Editing a minibinder against a BolA family transcriptional regulator

Target, a BolA family regulator from Alphaproteobacteria: MSIADRIREKLLYFNPSDLVVRDESEKHKGHSGWKEGGQTHFHVHIVSDFFSGKSKLQRHRIINELLHDDIKMIHALSLSTKTSDEVGEIE

Starting binder, 68 residues: SMKERVKSALGQMRQIAKNLGLGFVSDFNDEFVIVIIYDKENGRRDALVVTGPVENVGEVLEFVKALQ

Predicted structure:
């Protein structure tokens, strides 16, 4: 099971209406920490009303706690966290 | 020290956000660093929310540099 698959499976906890886990290691090729074969840099886009009423920092901390061991295995993770009400506001 | 390296990297990221007219919030502990860069006017030009192990703070900085 890939790191992306493990992350995706854990994030189902939030019952997301939209969930994208993307390996973005290629965009960081040649940077410190890049390795052949990828799986070093990820982006997560998640839409869940679990995040309603929570600041971006709170959402980030909740995800960090859930993905604690996975984030240790990679170099960096970027996040886009939204509620259903917020999706129409983003371009 | 690692703490000093993290603080230095966060300082660079804060300056980048300032130069772009964006808000900046960060935090770190012994294990992880968190960086949030956001458009104060709304969410449109929007939060770069990046986390990683503190030893990889250079990789987090590269995410922030990509905003320029």
């Amino acid at each position: 099971m890939s790191i992306a698959d493990r992350i995706r499976e854990k994030l189902l906890y939030f019952n997301p209406s939209d969930l994208v886990v993307r390996d973005e290691s290629e965009k960081h090729k040649g940077h410190s920490g890049w390795k052949e074969g990828g799986q070093t840099h990820f982006h997560v886009h998640i839409v869940s009303d679990f995040f309603s009423g929570k600041s971006k920092l709170q959402r980030h901390r909740i995800i960090n706690e859930l993905l604690h061991d996975d984030i240790k295995m990679i170099h960096a993770l970027s996040l886009s966290t939204k509620t259903s009400d917020e999706v129409g506001e983003i371009e | 020290s690692m703490k000093e390296r993290v603080k230095s990297a966060l300082g660079q990221m804060r300056q980048i956000a300032k130069n772009l007219g964006l808000g900046f919030v960060s935090d770190f502990n012994d294990e992880f660093v968190i960086v949030i860069i956001y458009d104060k006017e709304n969410g449109r030009r929007d939060a770069l929310v990046v986390t990683g192990p503190v030893e990889n703070v250079g990789e987090v900085l590269e995410f922030v540099k990509a905003l320029q």

The binder's third strand pairs with the target strand at Leu77 and Leu79. Its sheet also covers a helical face of the target running from Lys56 to Lys72, while its second helix and the preceding loop reach target His28, His41 and His75.

Every structure and outcome here is computed, and none is measured. Each variant is built from and compared with the reference, the best design so far. Edits always name binder positions.

Q: Binder Gly52 only grazes target Ile71, His75 and Ala76. Is the G52A variant a weaker or stronger partner for the target?

A: Much stronger, by prediction, and it becomes the reference. The new methyl group rests against target Ala76, probably filling a gap while steadying the strand.

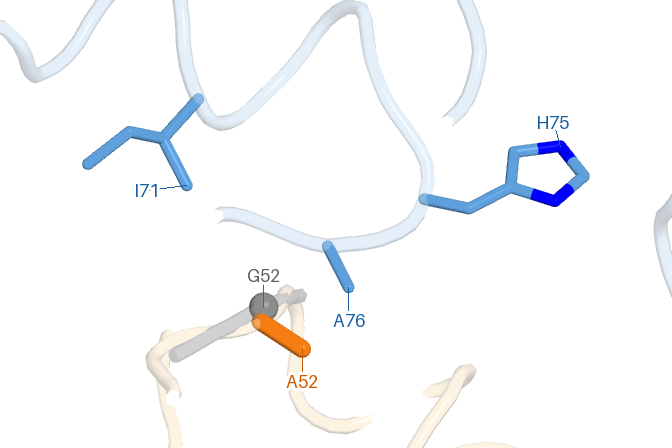
G52A, with the old residue gray, the new one orange, and target Ile71, His75 and Ala76 blue. Here and below, any dashes link polar atoms that lie close in one sampled model; the discussion ignores those that don't recur across predictions.

Q: Binder Val49 touches target His60 and Leu79, and binder Thr51 hydrogen-bonds to target Asn64. V49I with T51L: keep or toss, binding-wise?

A: Toss; predicted binding worsens sharply. No reliable bound arrangement emerges. Extra bulk may crowd the paired strands, but neither edit can be blamed alone.

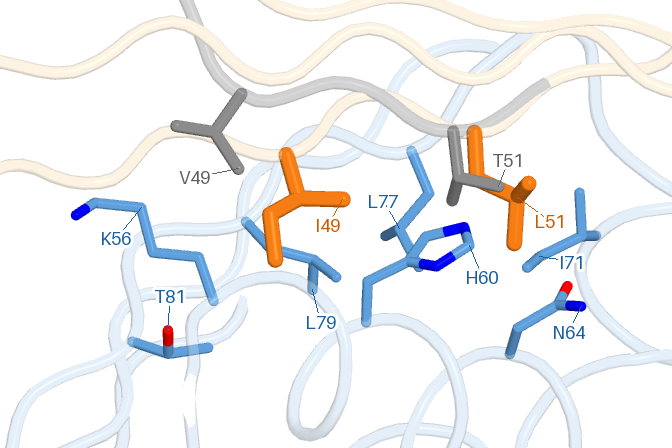
V49I and T51L beside target His60, Asn64, Leu77 and Leu79.

Q: Besides bonding to target Asn64, binder Thr51 lies against target Leu77. Verdict on T51I?

A: Detrimental in the model, so the reference stands. Isoleucine keeps the backbone pairing and touches target His60, Asn64, Ile71 and Leu79. In this setting, those contacts apparently do not repay the lost side-chain hydrogen bond.

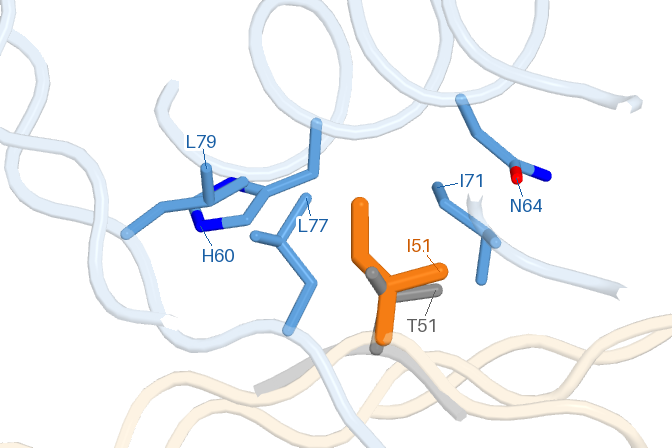
T51I among target His60, Asn64, Ile71, Leu77 and Leu79.

Q: Binder Phe63, on the second helix, meets target His28, His31 and His41. In terms of binding, is the F63R variant an improvement or a regression over the reference?

A: Neither; it is predicted to perform on par and is not adopted. Arginine retains only target His28, suggesting that the ring's wider contacts are dispensable.

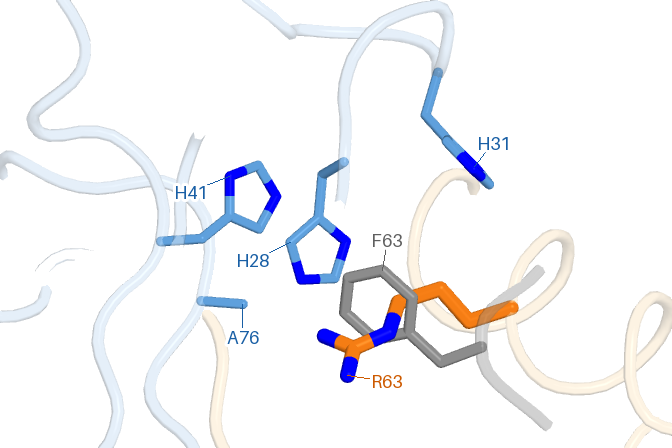
F63R near target His28, His31 and His41.

Q: Binder Asp27, on the first strand, forms a salt bridge with target Arg61 and touches target Leu57. Say we engineer in D27N. Gain, loss, or no real change in binding?

A: A large predicted loss, and the edit is dropped. Asparagine hardly reaches target Arg61. It is similar in size but uncharged, so it probably gives up the attraction with nothing in return.

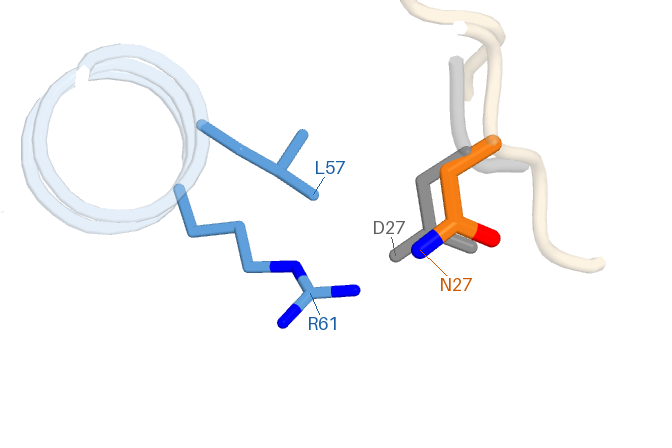
D27N opposite target Leu57 and Arg61.

Q: Binder Thr51 bonds to target Asn64 through its side chain and to target Leu77 through its backbone. Is the T51F variant a weaker or stronger partner?

A: Far weaker, the prediction says, so threonine stays. The binder can no longer be placed with confidence, plausibly because the ring cannot fit between the target's helix and strand.

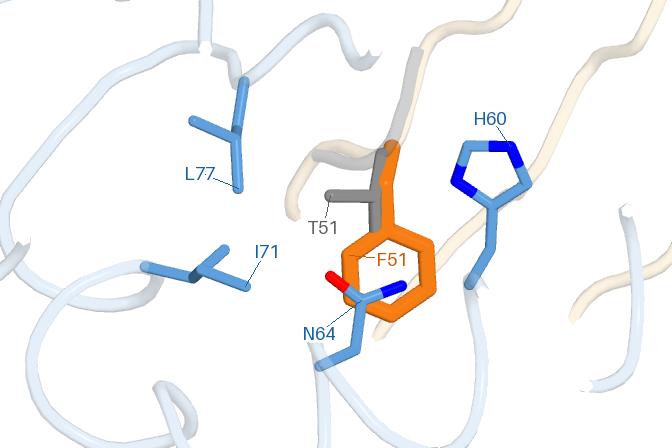
T51F with target His60, Asn64, Ile71 and Leu77.

Q: Binder loop residue Asn56 bonds to the backbone of target His75, and binder Phe63 touches target His28, His31 and His41. N56Y with F63R: keep or toss?

A: Keep; predicted binding improves, and both edits enter the reference. Tyrosine leans on target His75 and hydrogen-bonds to it, while arginine touches target His28. Since F63R alone is neutral, tyrosine is the likely source of the gain. Binder Thr51 also gains a hydrogen bond to target His60 and loses its close fit against target Leu77.

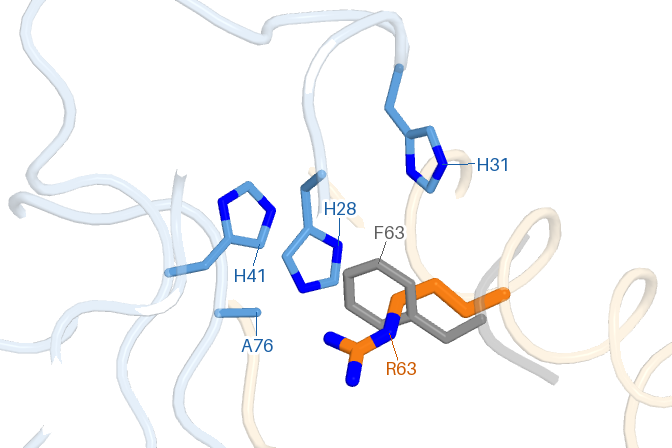
F63R alongside target His28, His31, His41 and Ala76.

Q: Binder Thr51 now hydrogen-bonds to target His60 and Asn64 and touches target Ile71. Verdict on T51I here?

A: Beneficial, as computed, and carried forward. Isoleucine nestles among target His60, Asn64, Ile71 and Leu79, and binder Ile34 gains contact with target Arg61. Isoleucine's own contacts match those in the earlier T51I variant, so they do not explain the reversal. Its value seems to depend on the edits at 56 and 63.

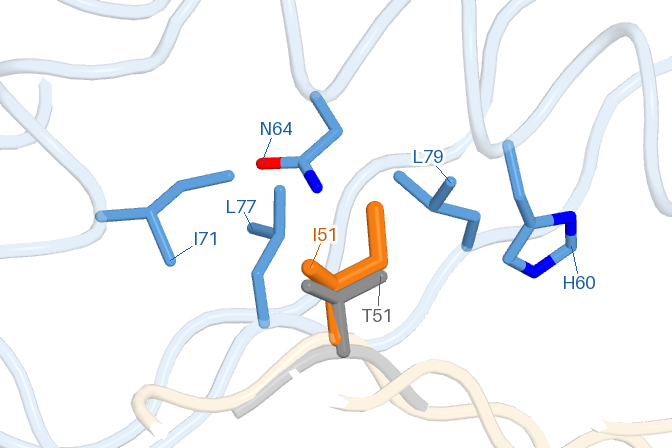
T51I surrounded by target His60, Asn64, Ile71 and Leu79.

Q: Binder Ile36, on the second strand, covers target Lys56, Leu57 and His60, and binder Tyr56 engages target His75. Is the variant with I36P and Y56S an improvement or a regression?

A: A steep predicted regression, and it is discarded. Proline makes no lasting target contact, and serine bonds to the backbone of target His75. Proline may distort the sheet, and the missing tyrosine ring may add to the cost.

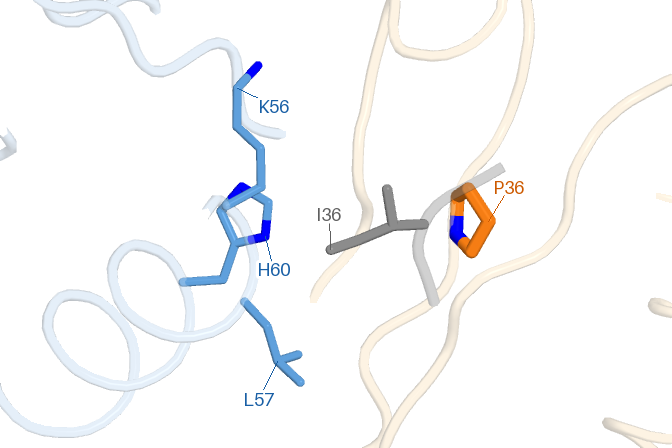
I36P facing target Lys56, Leu57 and His60.

Q: Binder Tyr38 has no consistent target contact, while binder loop residue Asp46 forms a salt bridge with target Lys56. Say we introduce Y38F and D46S. Gain, loss, or no real change?

A: A modelled loss, so neither is kept. Phenylalanine also stays clear of the target, and serine only brushes target Lys56. The broken charge pair is the likelier cause, though it is not tested alone.

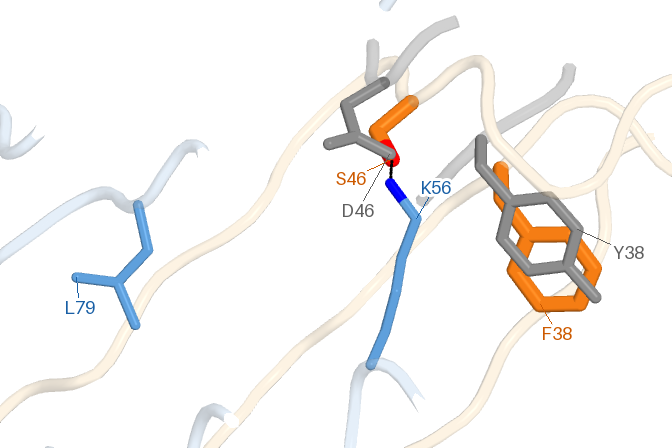
Y38F and D46S with target Lys56 and Leu79.

Q: Binder Val49, on the third strand, sits against target Ser78 and Leu79. Is the V49A variant a weaker or stronger partner?

A: Stronger, by prediction, making it the reference. Alanine forms a backbone hydrogen bond with target Leu79. The backbone of binder Gly43 now bonds to target Lys56, and binder Arg44 gains salt bridges to target Glu86 and Glu89. A smaller side chain may let the strand and adjoining loop settle closer.

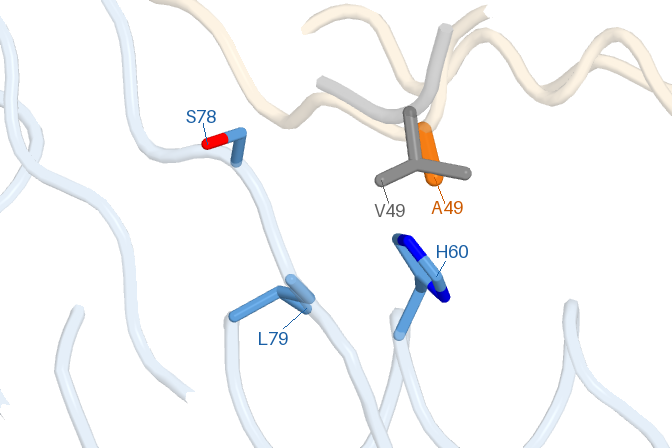
V49A next to target His60, Ser78 and Leu79.

Q: Binder Tyr56 both touches target His75 and hydrogen-bonds to it. Y56W: keep or toss?

A: Either. Predicted binding is about the same, and tyrosine stays. Tryptophan keeps the contact without the hydrogen bond, which suggests that ring surface matters more than the hydroxyl.

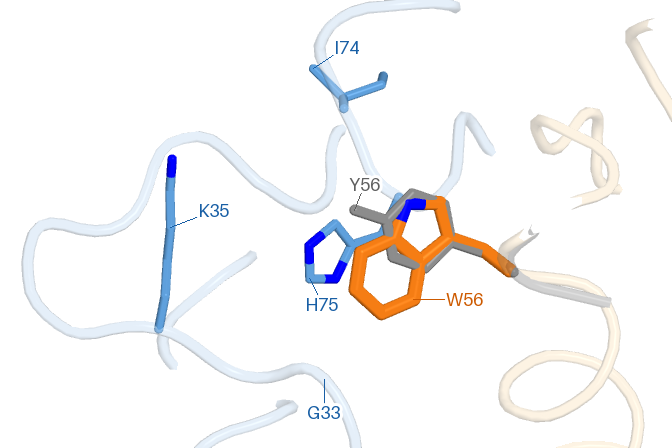
Y56W near target Gly33, Lys35, Ile74 and His75.

Q: Binder Arg44 pairs with target Glu86 and Glu89 but lies near the like-charged target Arg59. Binder Arg63 touches target His28. Verdict on R44D with R63K?

A: Neutral in the model, leaving the reference unchanged. Aspartate makes a backbone hydrogen bond to target Lys82, and the new lysine bonds to target His28. These bonds and relief from repulsion may offset the lost salt bridges.

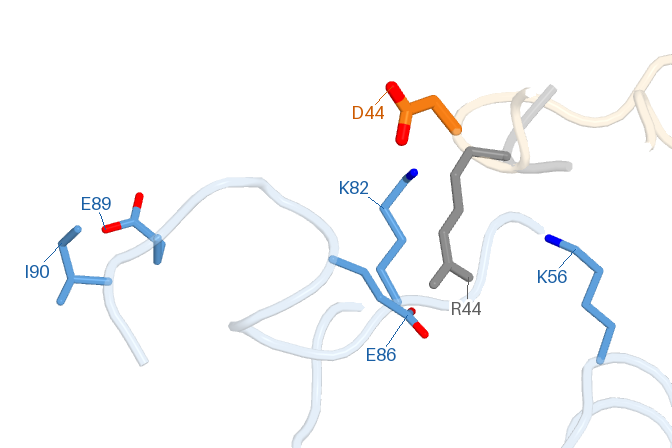
R44D amid target Lys82, Glu86 and Glu89.

Q: Binder Val50 rests on target Ser78. Is the V50L variant an improvement or a regression?

A: Neither; it is computed to be on par, and valine remains. Leucine touches the same serine, so its extra length seems to add little.

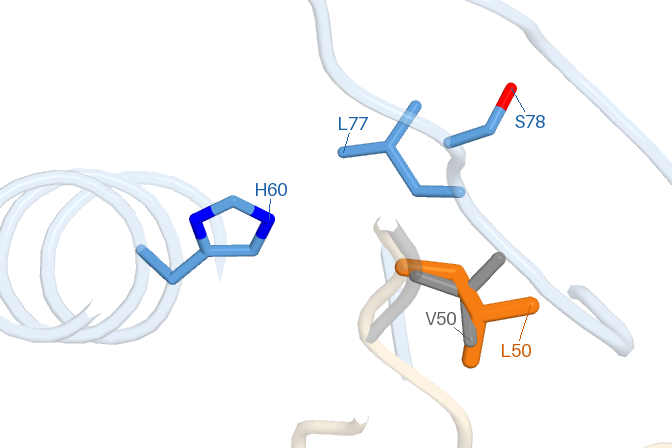
V50L beside target His60, Leu77 and Ser78.

Q: Binder Arg44 pairs with target Glu86 and Glu89, and binder Arg45 touches target Ile90 and Glu91. Say we make R44M and R45M. Gain, loss, or no real change?

A: No real change is predicted, and the arginines stay. Binder Met44 touches target Glu86, while binder Met45 finds no stable partner. Contacts with the target's tail appear to contribute little overall.

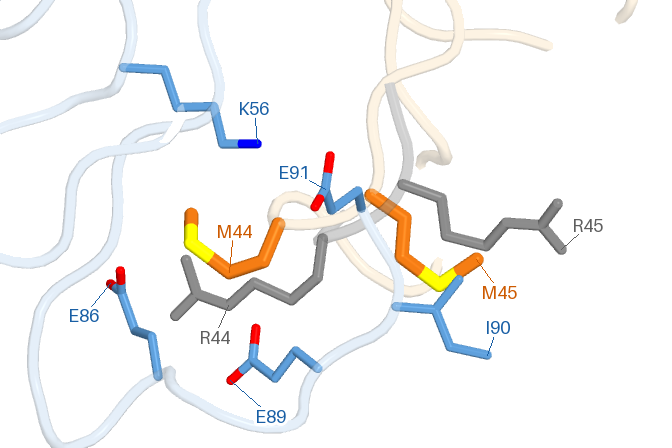
R44M and R45M by target Glu86, Glu89, Ile90 and Glu91.

Q: Binder Tyr56 engages target His75, and binder Glu59 hydrogen-bonds to target His41 and His75. Is the variant with Y56Q and E59H a weaker or stronger partner?

A: Weaker, as modelled, and it is set aside. Glutamine still touches target His75, and the new histidine bonds to target His41. Neither hydrogen-bonds to target His75. That loss or the missing tyrosine ring could be responsible, and the edits cannot be separated.

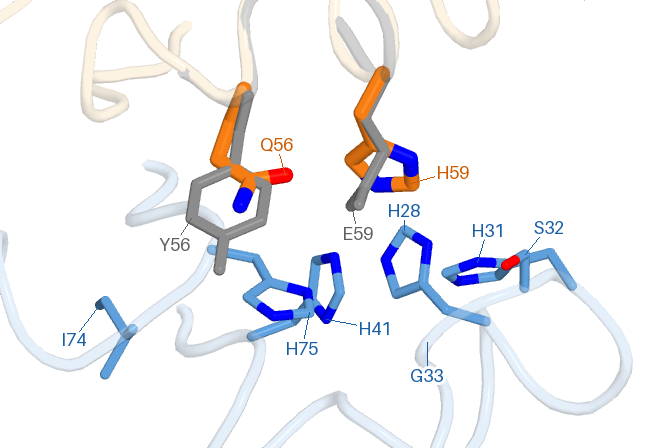
Y56Q and E59H around target His41, Ile74 and His75.

Q: Binder Asp27 holds its salt bridge with target Arg61. D27M: keep or toss?

A: Either. Expected binding hardly moves, so aspartate stays. Methionine lies along target Leu57 and Arg61. Nonpolar contact probably replaces the charge pair, a compensation that asparagine does not offer.

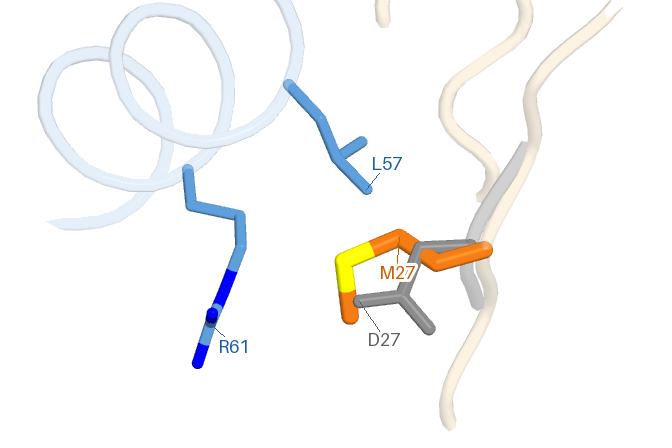
D27M against target Leu57 and Arg61.

The best design carries V49A, T51I, G52A, N56Y and F63R. It is predicted to bind far better than the start, with a confidently modelled interface.

Final sequence: SMKERVKSALGQMRQIAKNLGLGFVSDFNDEFVIVIIYDKENGRRDALAVIAPVEYVGEVLERVKALQ

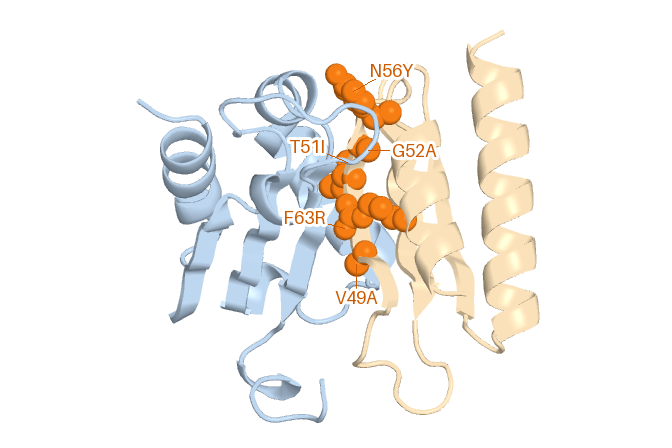
The final complex, with the target pale blue, the binder pale orange, and side chains that differ from the start as orange spheres.

Against this target, the predictions favor a binder strand paired with target Leu77 and Leu79 and carrying closely sized side chains. Alanine suits binder positions 49 and 52. Isoleucine suits 51, though it beats threonine only once N56Y and F63R are present. An aromatic ring at binder 56 is favored against target His75, with binder Glu59 bonding nearby.

Over the target's helical face, the favored designs retain nonpolar binder Phe32, Ile34 and Ile36, and pair binder Asp46 with target Lys56, although none of these is varied alone. Binder 27 needs either a negative charge for target Arg61 or a nonpolar chain that lies along it. Binder positions 44, 45, 50 and 63 tolerate the replacements tried.

The predictions argue against phenylalanine at binder 51 and asparagine at 27. On the less direct evidence of paired edits, they also discourage enlarging 49 and 51 together, placing proline at 36, removing the charge at 46, and giving up the ring at 56 along with the glutamate at 59.